# Tuning an antibody against a plasmid stabilization protein

The target is a plasmid stabilization protein from the Patescibacteria group.

Target sequence: MSWRVFVASSATKFVQRLPRKDATRIKFVLEKELSRDPYAGDIKKLAGEDNVWRRRVGSYRIFFEVYPVFQEVRVFDIERRGSNTY

Starting antibody Fv, numbered sequentially along each chain: VH: EVQLLESGGGLVQPGGSLRLSCAASGFTIGDSVMSWVRQAPGKGLEWVSTIPAGSDSTYDAESVKGRFTISRDNSKNTLYLQMNSLRAEDTAVYYCAKEPDLQRVGKTPEEDAPWGQGTLVTVSS VL: QSALTQPRSVSGSPGQSVTISCTGTRSLARILAFASWYQQHPGKAPKVIIYDLDRRPSGVPDRFSGSKSGNTASLTISGLQAEDEADYYCSARHLTKLLFGGGTKVTVL

This is the structural model for those sequences.
């Protein structure tokens, strides 16, 4: 059974600003891969967090929380790996 | 038009029971995350109970767990709250509410997140 | 009491901007990316004015805006008007629980 995938408004805007090839790849991961199995792929559970994960996609990282009781995946941040906005 | 209308409130003694109803129109409650939220006189909003879309699982605030039961009848498009073992601290206006939709990938979000006008429950000796 | 902390009140003069904070613990930063804001006038039901952090439902003026920094979500009301005097609540779902802030009274001077 597929998972409903939701993406925070800020993360959606980040993807919209990306080069077309990168945006297409990330959109495919969000629409097809996470909805099929959020635990697949190059993922890592974040320390100290309950059911919060990071998925690597090329030079990008997708941060999400899995809500099994609602069968939802909530993507709360997407960032470029090694990007520093400090 | 999207609407929620609560009914069933009233005056009840401690230890008593009430059943609240919330009739929905303009959308299907079975496809929505629905909640009861209450507000004691002069106080803020307090979550009471939630029933997810497409599921019979329910989740209750600790203060009402074991005493209150949220349910719905999809054929009547109506949400219920069965309240048992009522206490003075349960005195409040009770709202039914549809949780706002989040941006689902590949979909246009539904903007409607209605609340009913509320029904008053008073628990007093 | 509330895992989401709001100031008790804020005030501003007509035409000014006011900002209401909604602060959670560090672990709540992620759920605040989806925060909602509710407006409640006296004797009325709450009404959603912001959802998904920064989206406005139809009919909500664009002088209402939402934002987030770390574990703090903010509602900003620019061009403050008399009808904006109301109570405002932030909200976000954490796991199975629906959280509400304690509410902020906005006073228009």
């Amino acid at each position: 059974m597929s998972w409903r995938v939701f993406v925070a408004s800020s993360a959606t805007k980040f993807v919209q600003r990306l080069p077309r090839k990168d945006a297409t790849r990330i959109k495919f991961v969000l629409e097809k891969e996470l909805s099929r199995d959020p635990y697949a792929g190059d993922i890592k559970k974040l320390a100290g967090e309950d059911n919060v994960w990071r998925r690597r996609v090329g030079s990008y990282r997708i941060f999400f929380e899995v809500y099994p009781v609602f069968q939802e995946v909530r993507v709360f941040d997407i960032e470029r790996r090694g990007s520093n906005t400090y | 038009e999207v609407q929620l209308l609560e009914s069933g409130g009233g005056l009840v003694q401690p230890g008593g029971s009430l059943r609240l109803s919330c009739a929905a129109s303009g959308f299907t409650i079975g496809d929505s995350v629905m909640s009861w939220v209450r507000q004691a006189p002069g106080k803020g909003l307090e979550w009471v109970s939630t029933i997810p879309a497409g599921s019979d699982s329910t989740y209750d605030a600790e203060s009402v767990k074991g005493r209150f039961t949220i349910s719905r009848d999809n054929s009547k498009n109506t949400l219920y709250l069965q309240m048992n073992s009522l206490r003075a601290e349960d005195t409040a206006v009770y709202y039914c509410a549809k949780e706002p939709d989040l941006q689902r990938v590949g979909k246009t979000p539904e903007e409607d997140a209605p609340w009913g006008q509320g029904t008053l429950v008073t628990v007093s000796s | 009491q509330s895992a989401l902390t709001q100031p008790r009140s804020v005030s501003g003069s007509p035409g000014q901007s006011v900002t209401i904070s909604c602060t959670g613990t560090r672990s709540l930063a992620r759920i605040l990316a989806f925060a909602s804001w509710y407006q409640q006038h006296p004797g009325k039901a709450p009404k959603v004015i912001i959802y998904d952090l920064d989206r406005r439902p139809s009919g909500v003026p664009d002088r209402f805006s939402g934002s987030k920094s770390g574990n703090t979500a903010s509602l900003t009301i620019s061009g403050l008007q008399a009808e904006d005097e109301a109570d405002y609540y932030c909200s976000a779902r954490h796991l199975t629980k629906l959280l509400f802030g304690g509410g902020t009274k906005v006073t228009v001077l």

All structures and binding outcomes here are computed predictions, not laboratory measurements.

## Step 1

Problem: Light-chain Arg55, in CDR-L2, only grazes target Ser9. What does Arg55 to Asn do?

Solution: Predicted binding is essentially unchanged, and the starting design remains the baseline. Asn grazes Ser9 too, so the long, charged side chain probably contributes little.

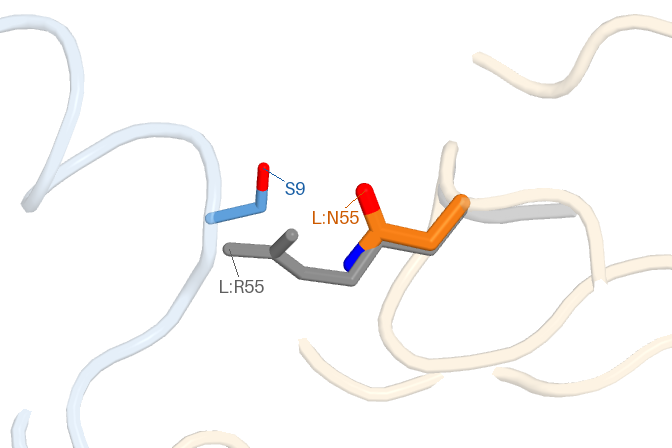
Light-chain Arg55 to Asn near target Ser9, with the old side chain gray, the new one orange and the target blue. Dashes in these pictures mark polar contacts in a single prediction; the text goes by what most predictions agree on, which may be fewer bonds.

## Step 2

Problem: Light-chain Ser27, in CDR-L1, brushes target Glu49. How does Ser27 to Ala fare?

Solution: The replacement is predicted to be harmless but no help, so the baseline stays. Ala makes no lasting contact with the target, which suggests that the hydroxyl is dispensable.

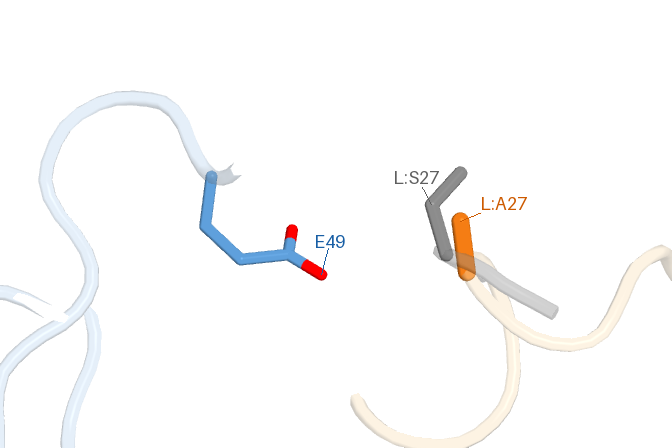
Light-chain Ser27 to Ala, with target Glu49.

## Step 3

Problem: Light-chain Ala33, in CDR-L1, rests against target Phe76. What follows from Ala33 to Asn?

Solution: Predicted binding is stronger, and this design becomes the baseline. Asn lies against target Ala8 instead of Phe76. Heavy-chain Val105 and light-chain Phe34 both gain contact with target Val7, while heavy-chain Gln103 loses its backbone hydrogen bond to that residue. The larger side chain may help the neighboring loops settle against this stretch of the target.

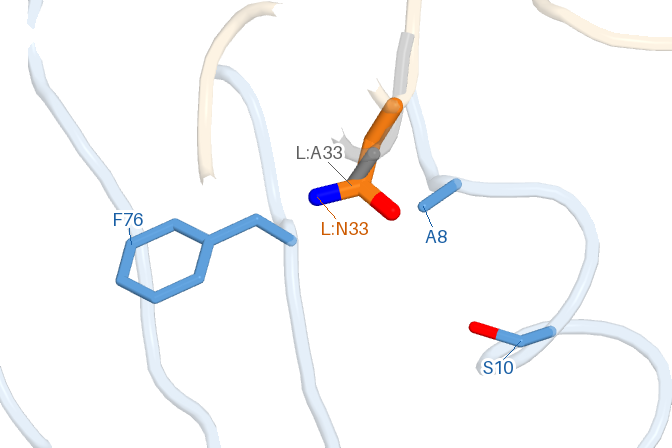
Light-chain Ala33 to Asn, with target Ala8, Ser10 and Phe76.

## Step 4

Problem: Heavy-chain Arg104, in CDR-H3, lies against Arg4 and Phe6 on a target strand. What is the effect of Arg104 to Lys?

Solution: The calculation disfavors it, and Arg stays. Lys keeps the Phe6 contact but loses Arg4. Heavy-chain Gln103 regains its bond to target Val7, while light-chain Asn33 and Phe34 lose contact with target Ala8 and Val7, respectively. Keeping the charge is not enough, and the cost may lie in those neighboring shifts.

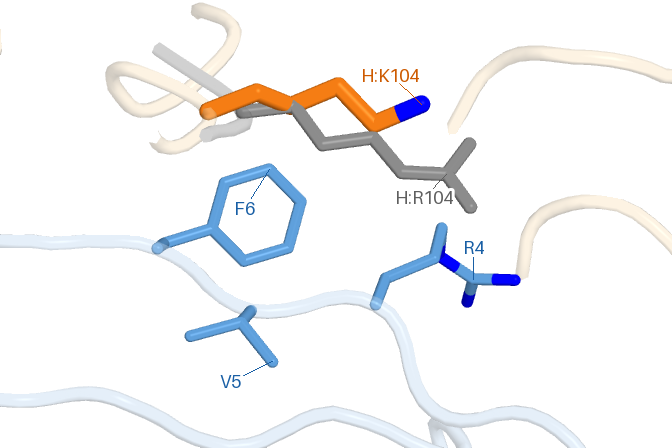
Heavy-chain Arg104 to Lys, with target Arg4, Val5 and Phe6.

## Step 5

Problem: Heavy-chain Tyr59, in CDR-H2, presses against Val69 in a short target helix. How does Tyr59 to Asn compare?

Solution: The design is predicted to bind more tightly and becomes the baseline. Asn only skims target Val69 and Phe70, but light-chain Arg93 gains a hydrogen bond to the backbone of target Tyr67. Removing the bulky ring plausibly lets the antibody sit better around this helix.

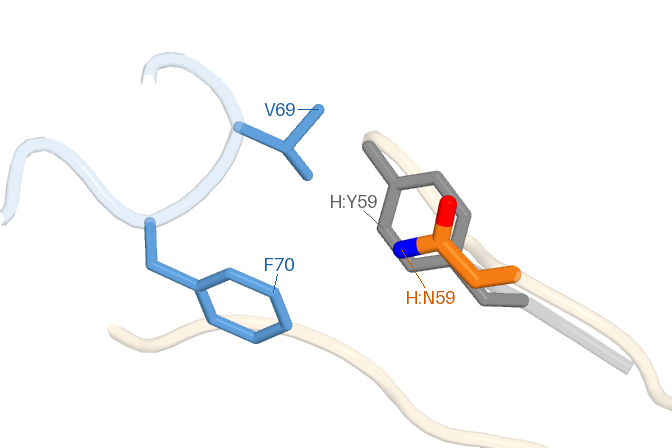
Heavy-chain Tyr59 to Asn, with target Val69 and Phe70.

## Step 6

Problem: Light-chain Arg93, in CDR-L3, hydrogen-bonds to the backbone of target Tyr67 and leans on Phe70. What happens with Arg93 to Lys?

Solution: Predicted binding is far weaker, so Arg is retained. Lys loses both interactions and puts its positive charge near target Arg74. Heavy-chain Val33 and Thr50 also leave Phe70, and new hydrogen bonds to target Val7, Ser9 and Phe76 do not compensate. Arginine's flat guanidinium group can donate hydrogen bonds while lying against a ring, a combination that Lys probably cannot reproduce here.

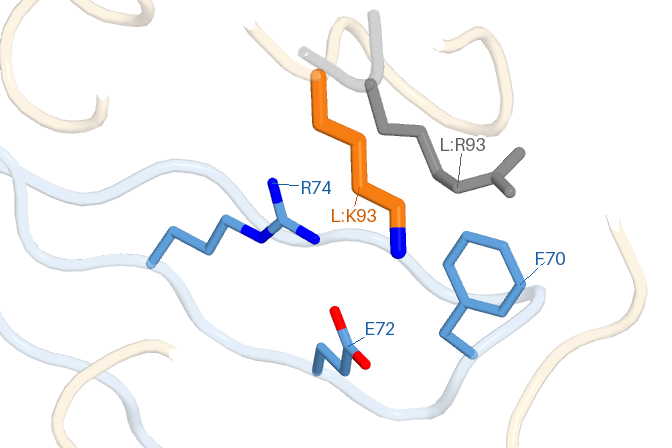
Light-chain Arg93 to Lys, with target Phe70, Glu72 and Arg74.

## Step 7

Problem: Heavy-chain Gln103, in CDR-H3, lightly touches target Val5, Phe6 and Val7. What does Gln103 to Ile do?

Solution: It is predicted to be harmful and is dropped. Ile forms a backbone hydrogen bond with target Val7, but heavy-chain Val105 no longer nestles against target Val5, and light-chain Phe34 loses target Phe6. The branched side chain may shift the loop at the expense of nearby packing.

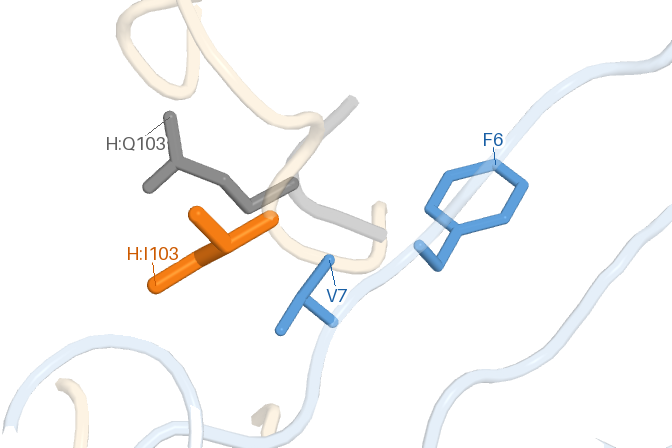
Heavy-chain Gln103 to Ile, with target Phe6 and Val7.

## Step 8

Problem: Light-chain Leu95, in CDR-L3, makes only glancing contact with target Asn51, Glu65, Tyr67 and Phe70. What comes of Leu95 to Gln?

Solution: The calculation favors this replacement, and it joins the baseline. Gln hydrogen-bonds to target Glu65 and to the backbone of Val66. Its amide likely suits these polar groups, which the hydrocarbon side chain of Leu cannot satisfy.

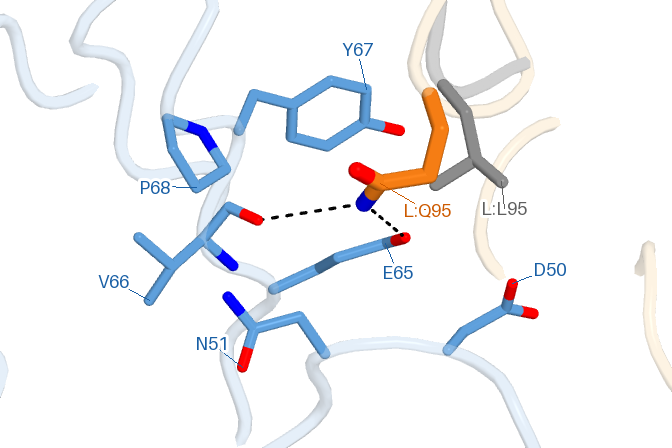
Light-chain Leu95 to Gln, with target Asp50, Asn51, Glu65, Val66, Tyr67 and Pro68.

## Step 9

Problem: Heavy-chain Arg104 still contacts target Arg4 and Phe6. How does Arg104 to Ile fare?

Solution: Predicted binding is about the same, and the baseline keeps Arg. Ile holds Phe6 but not Arg4, and heavy-chain Val105 loses its packing against target Val5. A positive charge therefore seems unnecessary here. Since Lys also loses Arg4, that contact does not explain their different outcomes.

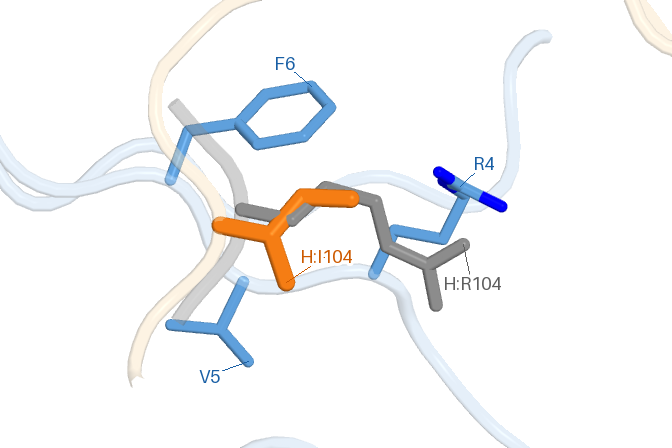
Heavy-chain Arg104 to Ile, with target Arg4, Val5 and Phe6.

## Step 10

Problem: Light-chain Phe34, in CDR-L1, sits against target Phe6, Val7, Ala8, Arg74 and Phe76. What is the effect of Phe34 to Leu?

Solution: The design is predicted to bind much more weakly, so Phe stays. Leu keeps Ala8, Arg74 and Phe76 but loses Phe6 and Val7. Light-chain Arg30 gives up its salt bridge to target Asp50 and its contact with Val52, and several heavy-chain contacts rearrange. The broad aromatic ring probably spans these neighboring target strands in a way that Leu cannot.

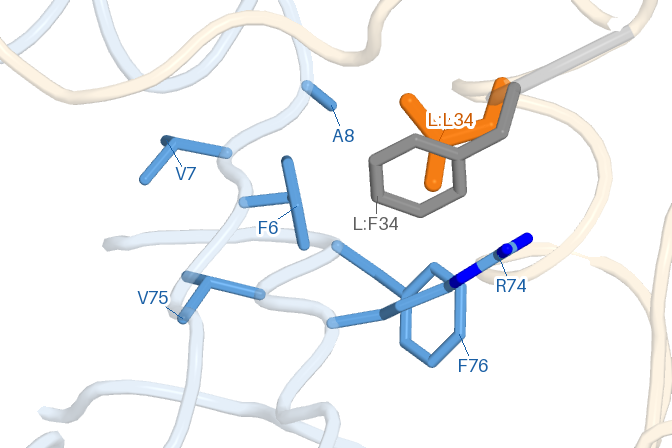
Light-chain Phe34 to Leu, with target Phe6, Val7, Ala8, Arg74, Val75 and Phe76.

## Step 11

Problem: Light-chain Arg93 engages the target's Tyr67 backbone and Phe70 ring, but lies near the like charge of target Arg74. What follows from Arg93 to Ala?

Solution: The calculation strongly disfavors it, and the baseline stands. Ala merely brushes Tyr67 and Arg74, and heavy-chain Val33 and Thr50 again lose Phe70. With both Lys and Ala costly, arginine's hydrogen bond and packing appear to outweigh any repulsion.

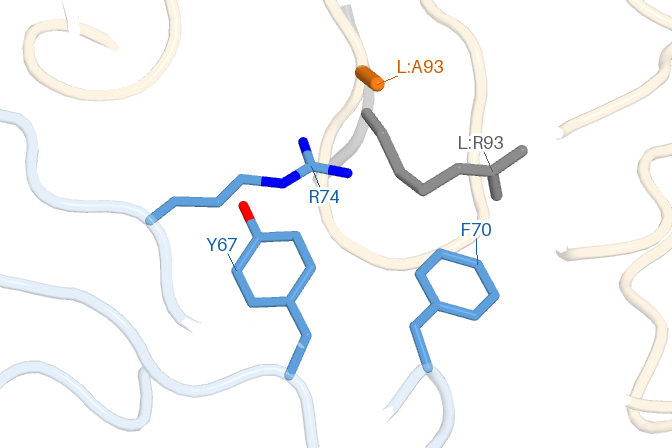
Light-chain Arg93 to Ala, with target Tyr67, Phe70 and Arg74.

## Step 12

Problem: Heavy-chain Glu111, in CDR-H3, has no persistent contact with the target. What does the charge reversal Glu111 to Lys do?

Solution: Predicted binding hardly moves, and Glu stays. Lys does not engage the target either, so this position is probably too distant for its charge to matter.

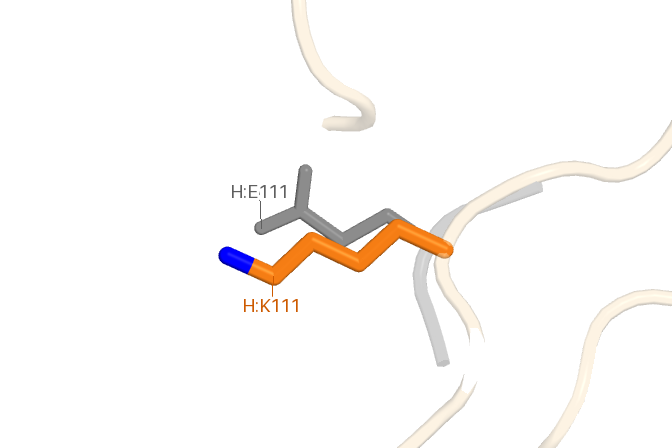
Heavy-chain Glu111 to Lys, with no target residue close enough to draw.

## Step 13

Problem: Heavy-chain Thr108, also in CDR-H3, lies clear of the target. What happens with Thr108 to Pro?

Solution: The calculation is indifferent, leaving the baseline as it is. Pro also stays off the target. It restricts the backbone, but this part of the loop apparently accepts that without benefiting.

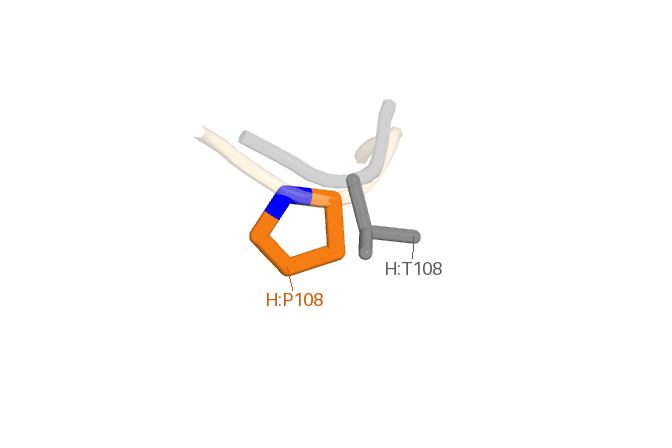
Heavy-chain Thr108 to Pro, with no target residue close enough to draw.

## Step 14

Problem: Light-chain Asn33 rests against target Ala8. How does Asn33 to Trp compare?

Solution: The design is predicted to bind about as tightly, and Asn is kept. Trp covers target Ala8, Ser10 and Phe76, yet the wider contact brings no clear gain. Both residues reach Ala8, which may matter more than their particular chemistry.

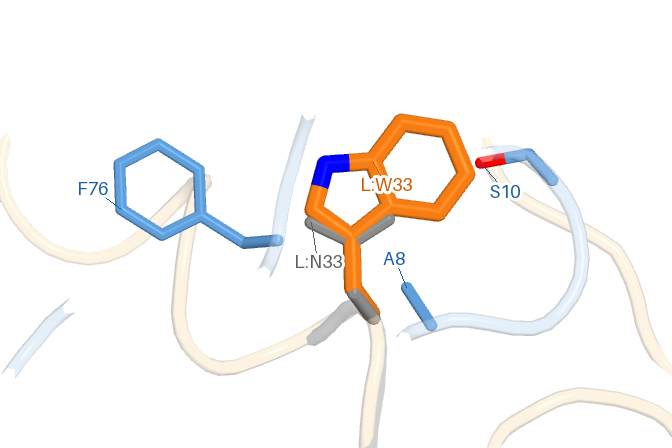
Light-chain Asn33 to Trp, with target Ala8, Ser10 and Phe76.

## Step 15

Problem: Heavy-chain Asn59 skims target Val69 and Phe70. What comes of Asn59 to Ser?

Solution: This is predicted to be neutral, so Asn remains. Ser has no stable target contact, which supports the inference that the gain in step 5 comes from removing Tyr rather than from any interaction made by Asn.

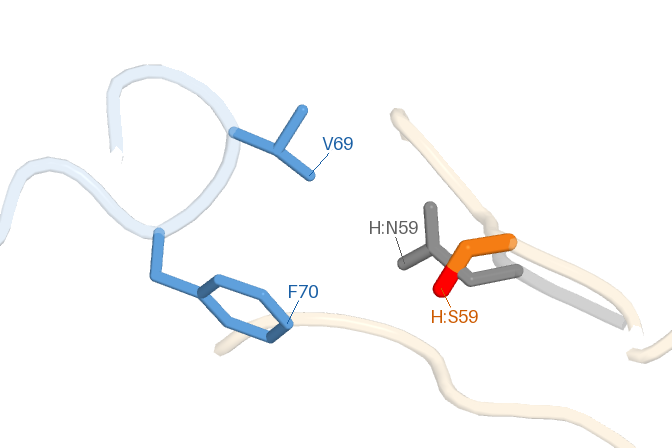
Heavy-chain Asn59 to Ser, with target Val69 and Phe70.

## Step 16

Problem: Light-chain Phe34 still spans target Phe6, Val7, Ala8, Arg74 and Phe76. What does Phe34 to Met do?

Solution: Predicted binding is weaker, and Phe is retained. Met keeps only Ala8 and Arg74, and light-chain Arg30 again loses its salt bridge to target Asp50, although hydrogen bonds form elsewhere. Like Leu, Met misses Phe6 and Val7, pointing to a need for the ring. Its own contacts do not explain why it costs less than Leu.

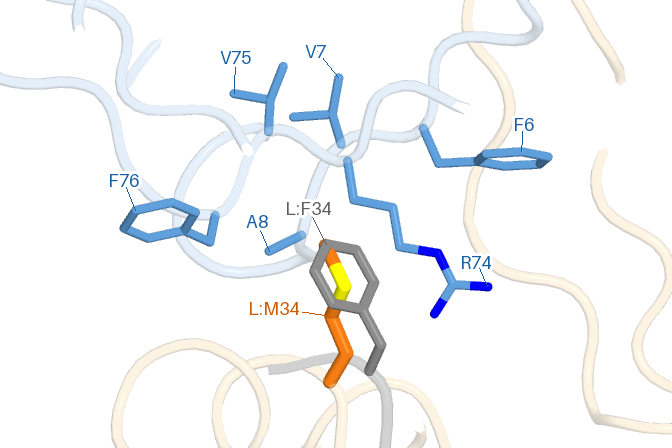
Light-chain Phe34 to Met, with target Phe6, Val7, Ala8, Arg74, Val75 and Phe76.

## Step 17

Problem: Heavy-chain Val105, in CDR-H3, forms a backbone hydrogen bond with target Val5 and fits against Val5, Leu30 and Glu31. How does Val105 to Ile fare?

Solution: Predicted binding stays about level, and the baseline keeps Val. Ile holds Leu30 and Glu31 but loses both interactions with Val5, while heavy-chain Gln103 regains its backbone bond to target Val7. These changes may offset each other.

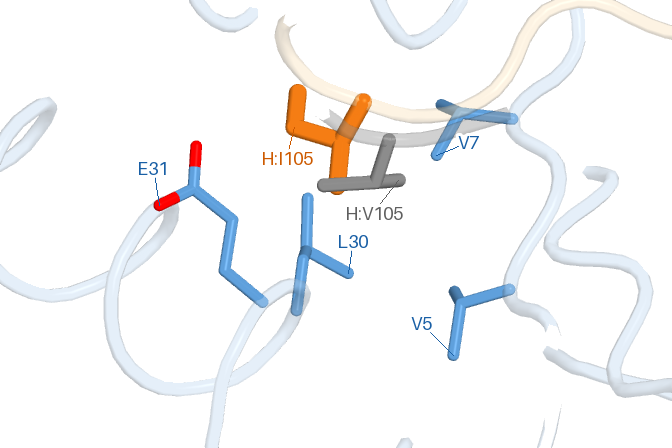
Heavy-chain Val105 to Ile, with target Val5, Val7, Leu30 and Glu31.

## The best design

The best design carries light-chain Ala33 to Asn, heavy-chain Tyr59 to Asn and light-chain Leu95 to Gln. It is predicted to bind far more tightly than the starting antibody, and its interface is modelled with confidence.

Final sequence: VH: EVQLLESGGGLVQPGGSLRLSCAASGFTIGDSVMSWVRQAPGKGLEWVSTIPAGSDSTNDAESVKGRFTISRDNSKNTLYLQMNSLRAEDTAVYYCAKEPDLQRVGKTPEEDAPWGQGTLVTVSS VL: QSALTQPRSVSGSPGQSVTISCTGTRSLARILNFASWYQQHPGKAPKVIIYDLDRRPSGVPDRFSGSKSGNTASLTISGLQAEDEADYYCSARHQTKLLFGGGTKVTVL

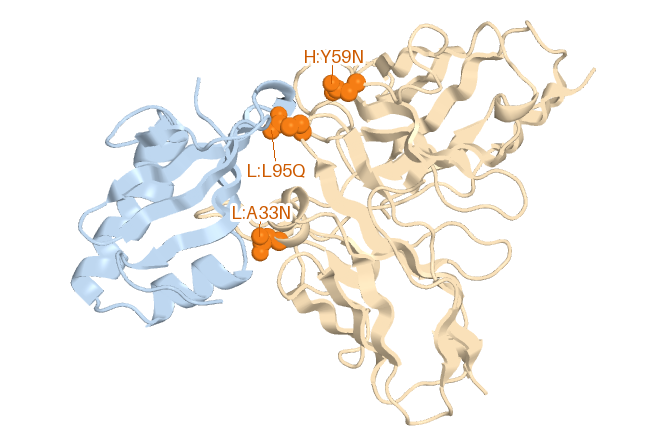
The whole final complex, with the target pale blue, the antibody pale orange and the side chains that differ from the start as orange spheres.

## What this target wants

The predictions most strongly favor two side chains. Light-chain Phe34 lays an aromatic ring across target Phe6, Val7, Ala8, Arg74 and Phe76. Light-chain Arg93 joins a hydrogen bond to the target's Tyr67 backbone with packing against Phe70.

Around them, the predictions favor Gln at light-chain 95 for target Glu65 and the Val66 backbone, a residue that reaches target Ala8 at light-chain 33 (Asn or Trp), and a small one at heavy-chain 59 (Asn or Ser). Along the target's Arg4 to Val7 strand, they favor keeping heavy-chain Gln103, with Arg or Ile at 104 and Val or Ile at 105. Light-chain Arg30 and Asp54 also form modelled salt bridges, to target Asp50 and Glu65 and to Lys13 respectively, though neither is tested by replacement.

The predictions argue against Leu or Met at light-chain 34, Lys or Ala at light-chain 93, and, in the heavy chain, Tyr at 59, Ile at 103 and Lys at 104. The replacements tried at light-chain 27 and 55 and heavy-chain 108 and 111 make little predicted difference. An added hydrogen bond is not favored when it comes at the cost of packing around target Phe6 or Phe70.